Designing a minibinder against a PKD domain-containing protein

The target is a PKD domain-containing protein from Bacteroidota.

Target sequence, possibly a single domain: MKRLSLIAIFAFTFAACDKDDGKSIVDCLGESIFLNAHHSISGENPMQVNYSVTYEGSHTLNNTVKWDFGDGTQQTVTGTEVSHTYSQPGNYTATASVKVSVNGATCSSDLHEHVTIQ

Starting minibinder: DDNETVEEMIAKLKAMKAYYLRIMAREEAGEEFEGFDEKEFTRQFKALMKKVWRKASPKEKEKNAEALIELILFLKMIEANN

Co-folded model of the target and the binder:
């Protein structure tokens, strides 16, 4: 763990969360801990990854998820699952951008999944 | 475990964070700390954080908001490093 990363992340994040209307912001942060992204490599095609998002909280996950697959391609889907086939082996970071409705507010979160394609 | 208060669980999370930061400081200073499983620590921290959030009433969340925000942001930081 690098010293600069720890200090910079904490200070930046703390400053960004120190704004008005604390109840909605706190609820969004708290609910974000129940969001997870997942992946599995297709048994039929080792270049194909099945991605998903799960939400274990008590509010409403918006059914639209924006995926960035880390290879220069993106896809917005209805539902929490998507399949993507990579054209080259490599290490990719996929990002799912999701929204949760919390007490009349919309909370946005980015979820990351690291995948290695052989 | 069922009899723990929200405040007691928050105190445990704060102690876990302090322990983590002490380990990271020792590693930065060139010391090795064998036997520290960062992924398992993160899983345990997250599980306790979820338990706190589910158990805490809205009033308890408001009363402990600063601590909860700090602990949640810490969790997100260590998840990004794993």
């Amino acid at each position: 763990m690098k010293r600069l990363s720890l200090i910079a992340i904490f200070a930046f994040t703390f400053a960004a969360c120190d704004k008005d209307d604390g109840k909605s912001i706190v609820d969004c942060l708290g609910e974000s801990i129940f969001l997870n992204a997942h992946h599995s490599i297709s048994g039929e095609n080792p270049m194909q990854v099945n991605y998903s998002v799960t939400y274990e909280g008590s509010h409403t996950l918006n059914n639209t998820v924006k995926w960035d697959f880390g290879d220069g391609t993106q896809q917005t889907v209805t539902g929490t699952e998507v399949s993507h086939t990579y054209s080259q082996p490599g290490n990719y970071t996929a990002t799912a951008s999701v929204k949760v409705s919390v007490n009349g507010a919309t909370c946005s979160s980015d979820l990351h999944e690291h995948v290695t394609i052989q | 475990d069922d009899n723990e208060t929200v405040e007691e669980m928050i105190a445990k999370l704060k102690a876990m964070k302090a322990y983590y930061l002490r380990i990271m400081a020792r590693e930065e200073a060139g010391e090795e700390f064998e036997g520290f499983d960062e992924k398992e620590f993160t899983r345990q921290f997250k599980a306790l954080m979820k338990k706190v959030w589910r158990k805490a009433s809205p009033k308890e969340k408001e009363k402990n908001a600063e601590a909860l925000i700090e602990l949640i942001l810490f969790l997100k930081m260590i998840e990004a490093n794993n």

All structures and outcomes here are computed rather than measured, with each effect drawn from a comparison of modelled interfaces.

1. K50Q, in the binder's second helix, gives a predicted gain. Lys50 lies against target Ile33 and Phe34 and forms a salt bridge with target Glu56. Glutamine keeps the packing and trades the bridge for a hydrogen bond to the backbone of Ile33. Binder Lys46 also gains contact with Ile33 and a hydrogen bond to the backbone of target Leu35. These backbone bonds seem to be worth more than the charge pair, and the candidate becomes the working design.

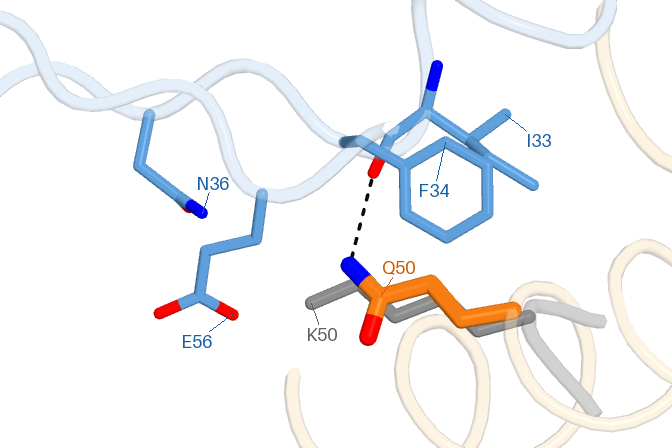
K50Q, with the old side chain in gray, the new one in orange, and target Ile33, Phe34, Asn36 and Glu56 in blue. These views use one predicted model apiece and draw its polar contacts as dashes; the discussion ignores those that don't recur across predictions.

2. R54P, a turn further along, brings a predicted loss against the working design. Arg54 rests on target Phe34 and hydrogen-bonds to the backbone of target Glu56, whereas proline only grazes Phe34. Binder Lys46 loses its new contacts, and binder Trp53 leaves target Ile33. Proline cannot donate a hydrogen bond and may also disturb the helix.

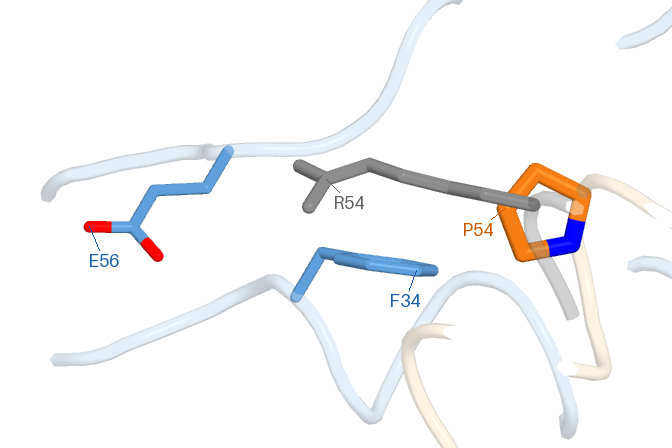
R54P beside target Phe34 and Glu56.

3. W53F, also in the second helix, is a predicted loss. Both rings cover target Val26, Gly30, Ile33 and Phe34, but the binder shifts. Its Lys76 loses a hydrogen bond to target Ser32, while its Lys61 pairs with target Asp27 and its Leu68 meets Val26. The larger indole may hold the binder in a more favorable position.

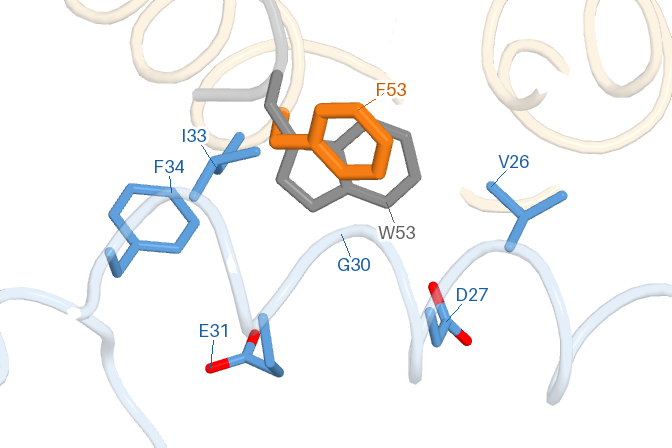
W53F among target Val26, Gly30, Ile33 and Phe34.

4. N81Q, at the end of the third helix, leaves the prediction essentially unchanged. Asparagine brushes target Lys2 and Leu4, and glutamine brushes target Arg3, Leu6 and His114. Neither amide makes firm contact, so the extra length probably matters little. The mutation is not kept.

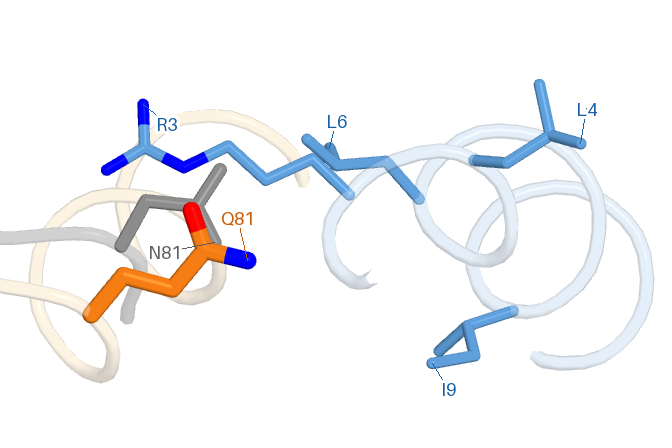
N81Q near target Arg3, Leu4, Leu6 and Ile9.

5. M77R, in the third helix, is predicted to be neutral. Methionine sits against target Ile9, while arginine finds no lasting partner. That hydrophobic contact appears dispensable, though the working design retains Met77.

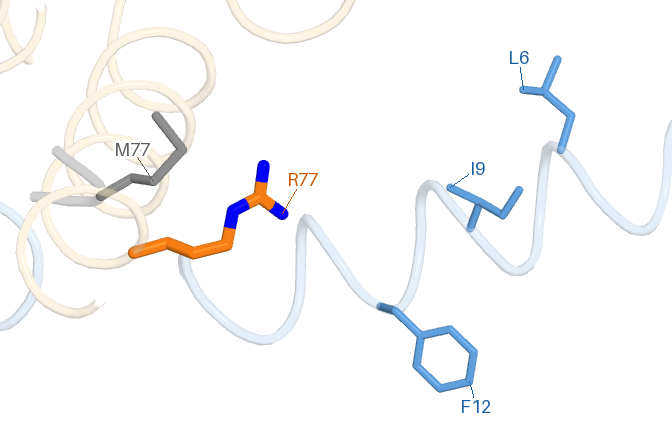
M77R with target Leu6, Ile9 and Phe12.

6. With R54A, the result is a large predicted loss. Alanine hardly reaches target Phe34 and cannot bond to the backbone of target Glu56, and binder Ile69 comes off target Leu29. Since alanine suits a helix well, the losses at position 54 point to the missing arginine side chain more than to helix distortion.

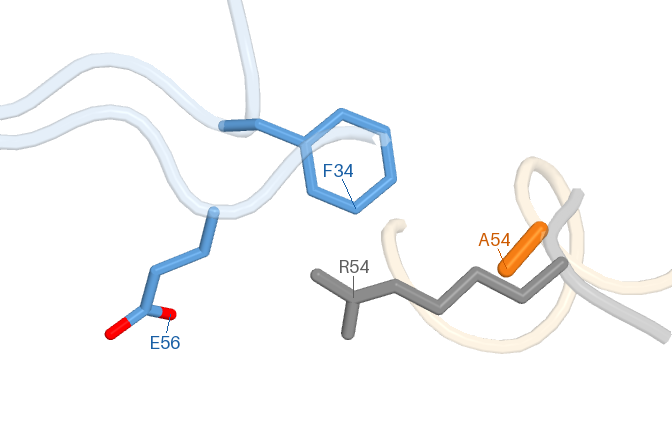
R54A beside target Phe34 and Glu56.

7. A80E, late in the third helix, makes no real predicted difference and is set aside. The backbone of Ala80 hydrogen-bonds to target His114, while Glu80 has no stable contact. The binder moves, and its Lys46 loses hold of target Ile33 and Leu35. The contacts do not explain why this costs so little.

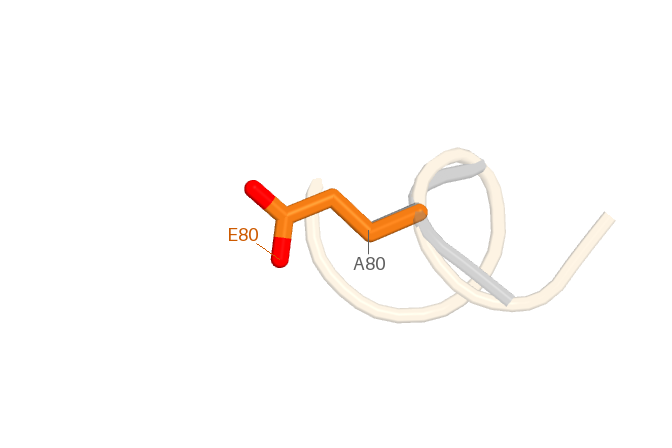
A80E, with the old binder laid onto the new pose and no target residue close enough to draw.

8. I72F, in the third helix, produces a predicted loss. Isoleucine fits against target Leu29 and Ile33, and phenylalanine extends this to target Val26 and Gly30. However, binder Lys46 and Trp53 both lose Ile33, and Lys46 loses its bond to target Leu35. The ring probably wins its contacts by crowding its neighbors.

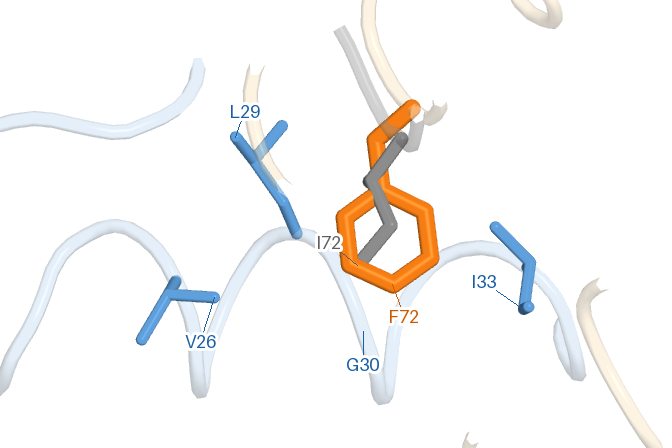
I72F among target Val26, Leu29, Gly30 and Ile33.

9. M49F, in the second helix, causes a large predicted loss. Methionine only skims target Ile33, while phenylalanine presses against it. The binder shifts: its Lys76 reaches Ile33, its Trp53 leaves that residue, and its Lys46 loses the bond to target Leu35. This space seems ill suited to a rigid ring.

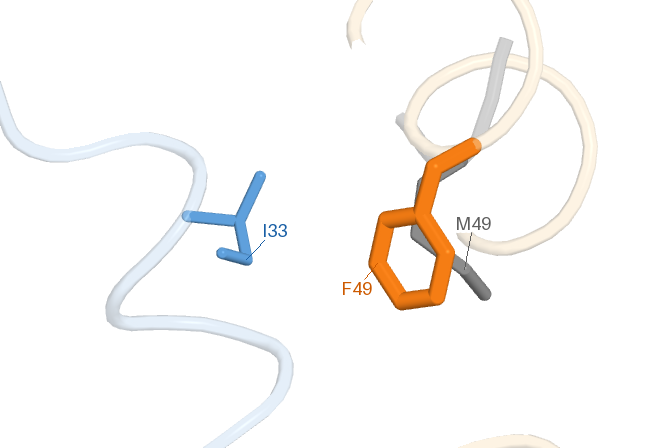
M49F next to target Ile33.

10. For E28Q, in the first helix, the prediction stays about level. Removing the charge replaces a salt bridge to target Arg3 with packing against target Leu4, and binder Met24 picks up Arg3. Either the exchange is even or these contacts count for little. Glu28 stays.

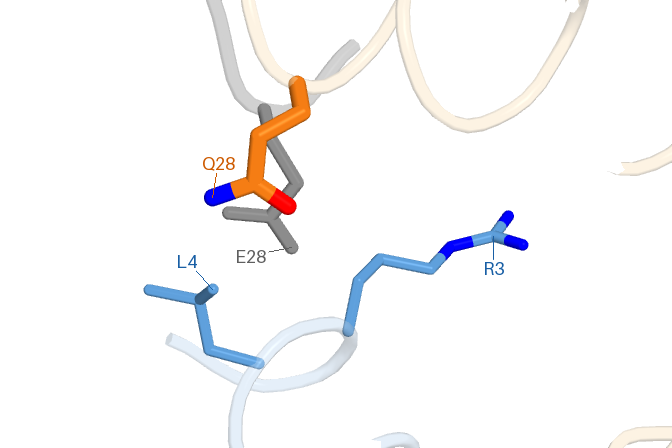
E28Q with target Arg3 and Leu4.

11. E27D, one residue earlier, shows neither a predicted gain nor a loss and is not adopted. The shorter acid gives up a salt bridge to target Arg3 and lies against target Met1, while binder Leu73 meets target Phe14. Again, pairing with Arg3 looks unimportant.

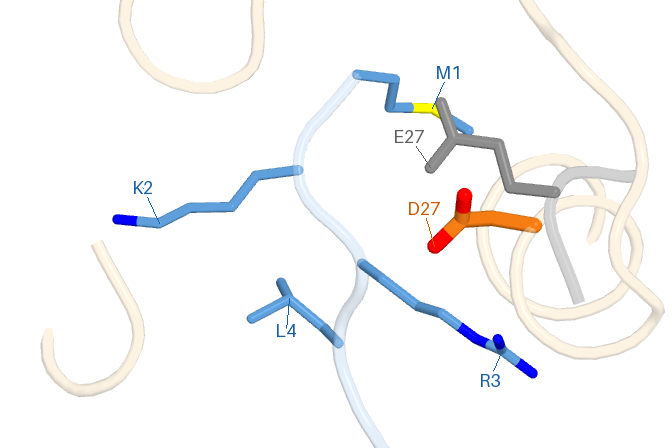
E27D near target Met1, Lys2, Arg3 and Leu4.

12. A80V comes out about even in the prediction. Valine loses the backbone hydrogen bond to target His114 but contacts target Leu4 and His112, and binder Glu38 pairs with target Arg3. The added packing may simply offset the lost bond, and the mutation is not carried forward.

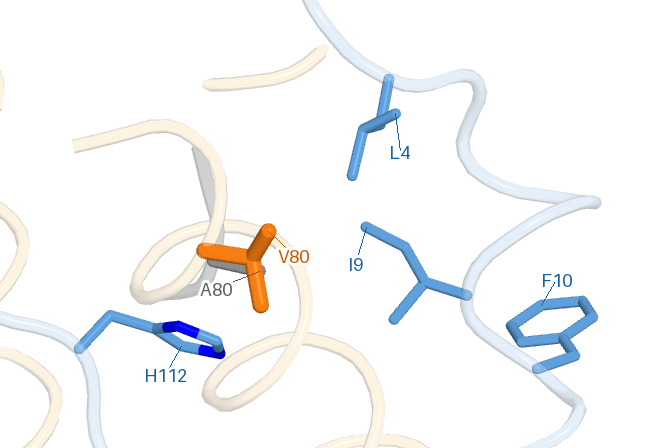
A80V with target Leu4, Ile9, Phe10 and His112.

13. A15R, in the first helix, has no appreciable predicted effect. Neither side chain holds a contact with the target, which likely explains why so great a change in size and charge is tolerated. Ala15 remains.

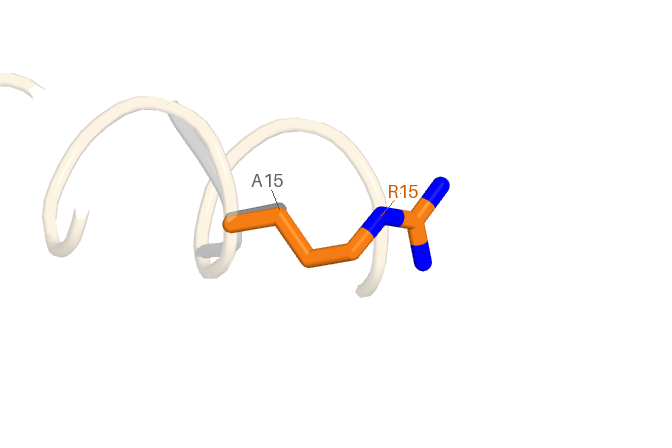
A15R, with the old binder laid onto the new pose and no target residue near enough to show.

14. M49E leads to a large predicted loss. Methionine lightly touches target Ile33, but the glutamate candidate cannot be placed reliably on the target, so its contacts are unknown. One plausible cause is the cost of burying a charge beside a hydrophobic residue. Together with M49F, this suggests a need for a side chain both nonpolar and flexible.

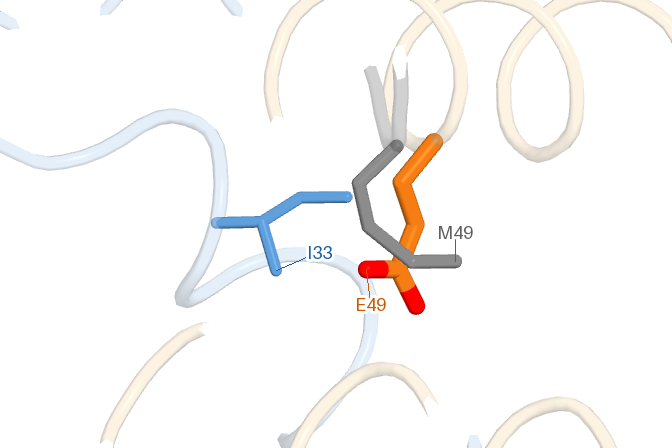
M49E next to target Ile33.

15. I72T results in a large predicted loss. Where isoleucine spans target Leu29 and Ile33, the smaller, more polar threonine keeps only Leu29. With phenylalanine also disfavored, position 72 appears to need a medium-sized hydrophobic side chain.

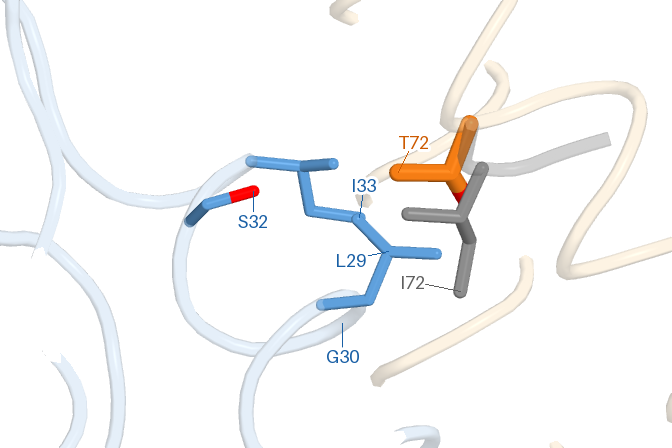
I72T among target Leu29, Gly30, Ser32 and Ile33.

16. From W53Y comes a large predicted loss. Tyrosine covers the same target residues as tryptophan and adds a hydrogen bond to the backbone of target Val26. Yet the binder moves, its Met24 and Glu38 meet target Arg3, and its Lys76 lets go of target Ser32. Both smaller rings shift the pose and break this bond, suggesting that tryptophan's shape sets how the binder sits.

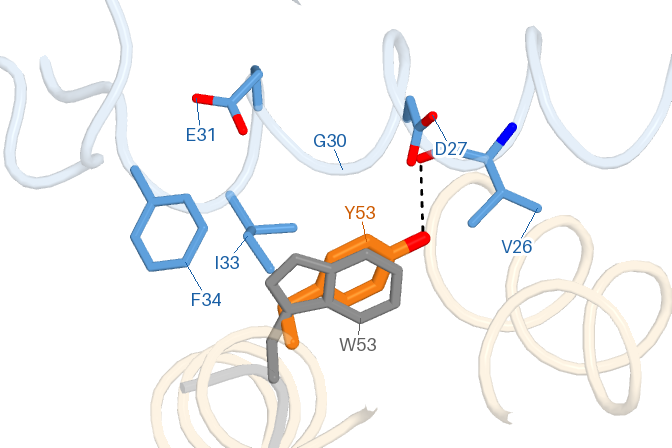
W53Y among target Val26, Gly30, Ile33 and Phe34.

17. A80Y yields a predicted gain. Tyrosine keeps alanine's backbone hydrogen bond to target His114 and adds packing against target His112. Glutamate has neither contact and valine lacks the bond, so having both is the likely advantage. An aromatic ring is also a natural partner for histidine. This candidate becomes the working design, carrying K50Q with it.

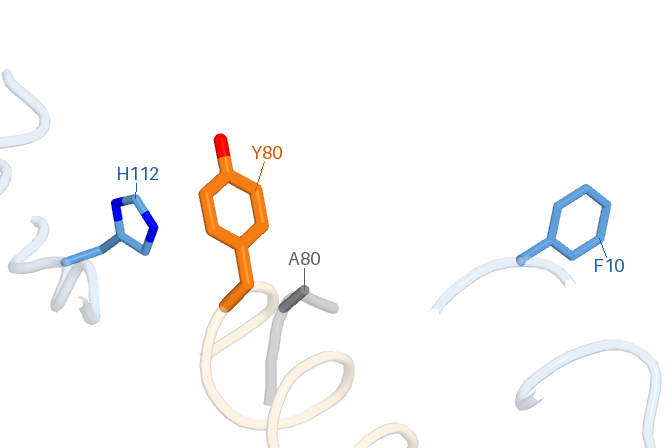
A80Y with target Phe10 and His112.

18. E38D, in the second helix, is predicted to be on a par with the new working design. Glutamate has no consistent partner, while aspartate forms a salt bridge with target Arg3. The pose shifts, bringing binder Glu27, Met77 and Tyr80 to target Arg3, Phe10 and Leu6, respectively. Contacts with the target's N-terminal stretch again seem to add little, and Glu38 is retained.

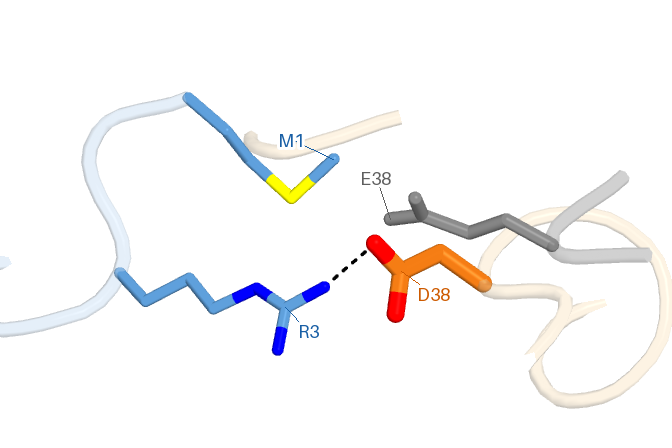
E38D near target Met1 and Arg3.

The best design overall combines K50Q and A80Y. It shows a large predicted gain over the start, and its interface is modelled with confidence.

Final sequence: DDNETVEEMIAKLKAMKAYYLRIMAREEAGEEFEGFDEKEFTRQFKALMQKVWRKASPKEKEKNAEALIELILFLKMIEYNN

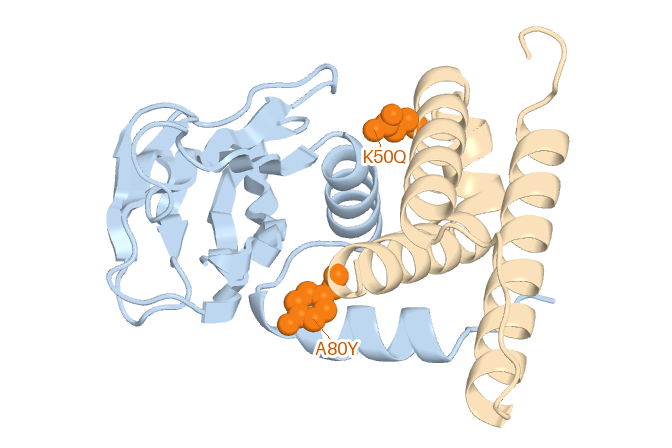
The final complex, with the target in pale blue, the binder in pale orange, and the side chains changed by K50Q and A80Y as orange spheres.

The predictions favor a binder whose second and third helices cover the target's hydrophobic patch of Val26, Leu29, Gly30, Ile33 and Phe34. On the binder, that means tryptophan at 53, a medium-sized hydrophobic residue such as isoleucine at 72, and flexible, nonpolar methionine at 49. Binder Ile69 and Leu75, untested by mutation, complete the cover.

Around this patch, the predictions favor hydrogen bonds to the target's backbone: from binder Gln50 to Ile33, binder Arg54 to Glu56, and binder Lys46 to Leu35. They also favor keeping binder Lys76 within reach of target Ser32, and a tyrosine at binder position 80 that meets target His112 while preserving the bond to His114.

They disfavor smaller rings at 53, a ring or a negative charge at 49, a bulky or small polar residue at 72, and short side chains at 54. Extra contacts with the target's N-terminal stretch, including salt bridges to Arg3, bring no evident predicted gain.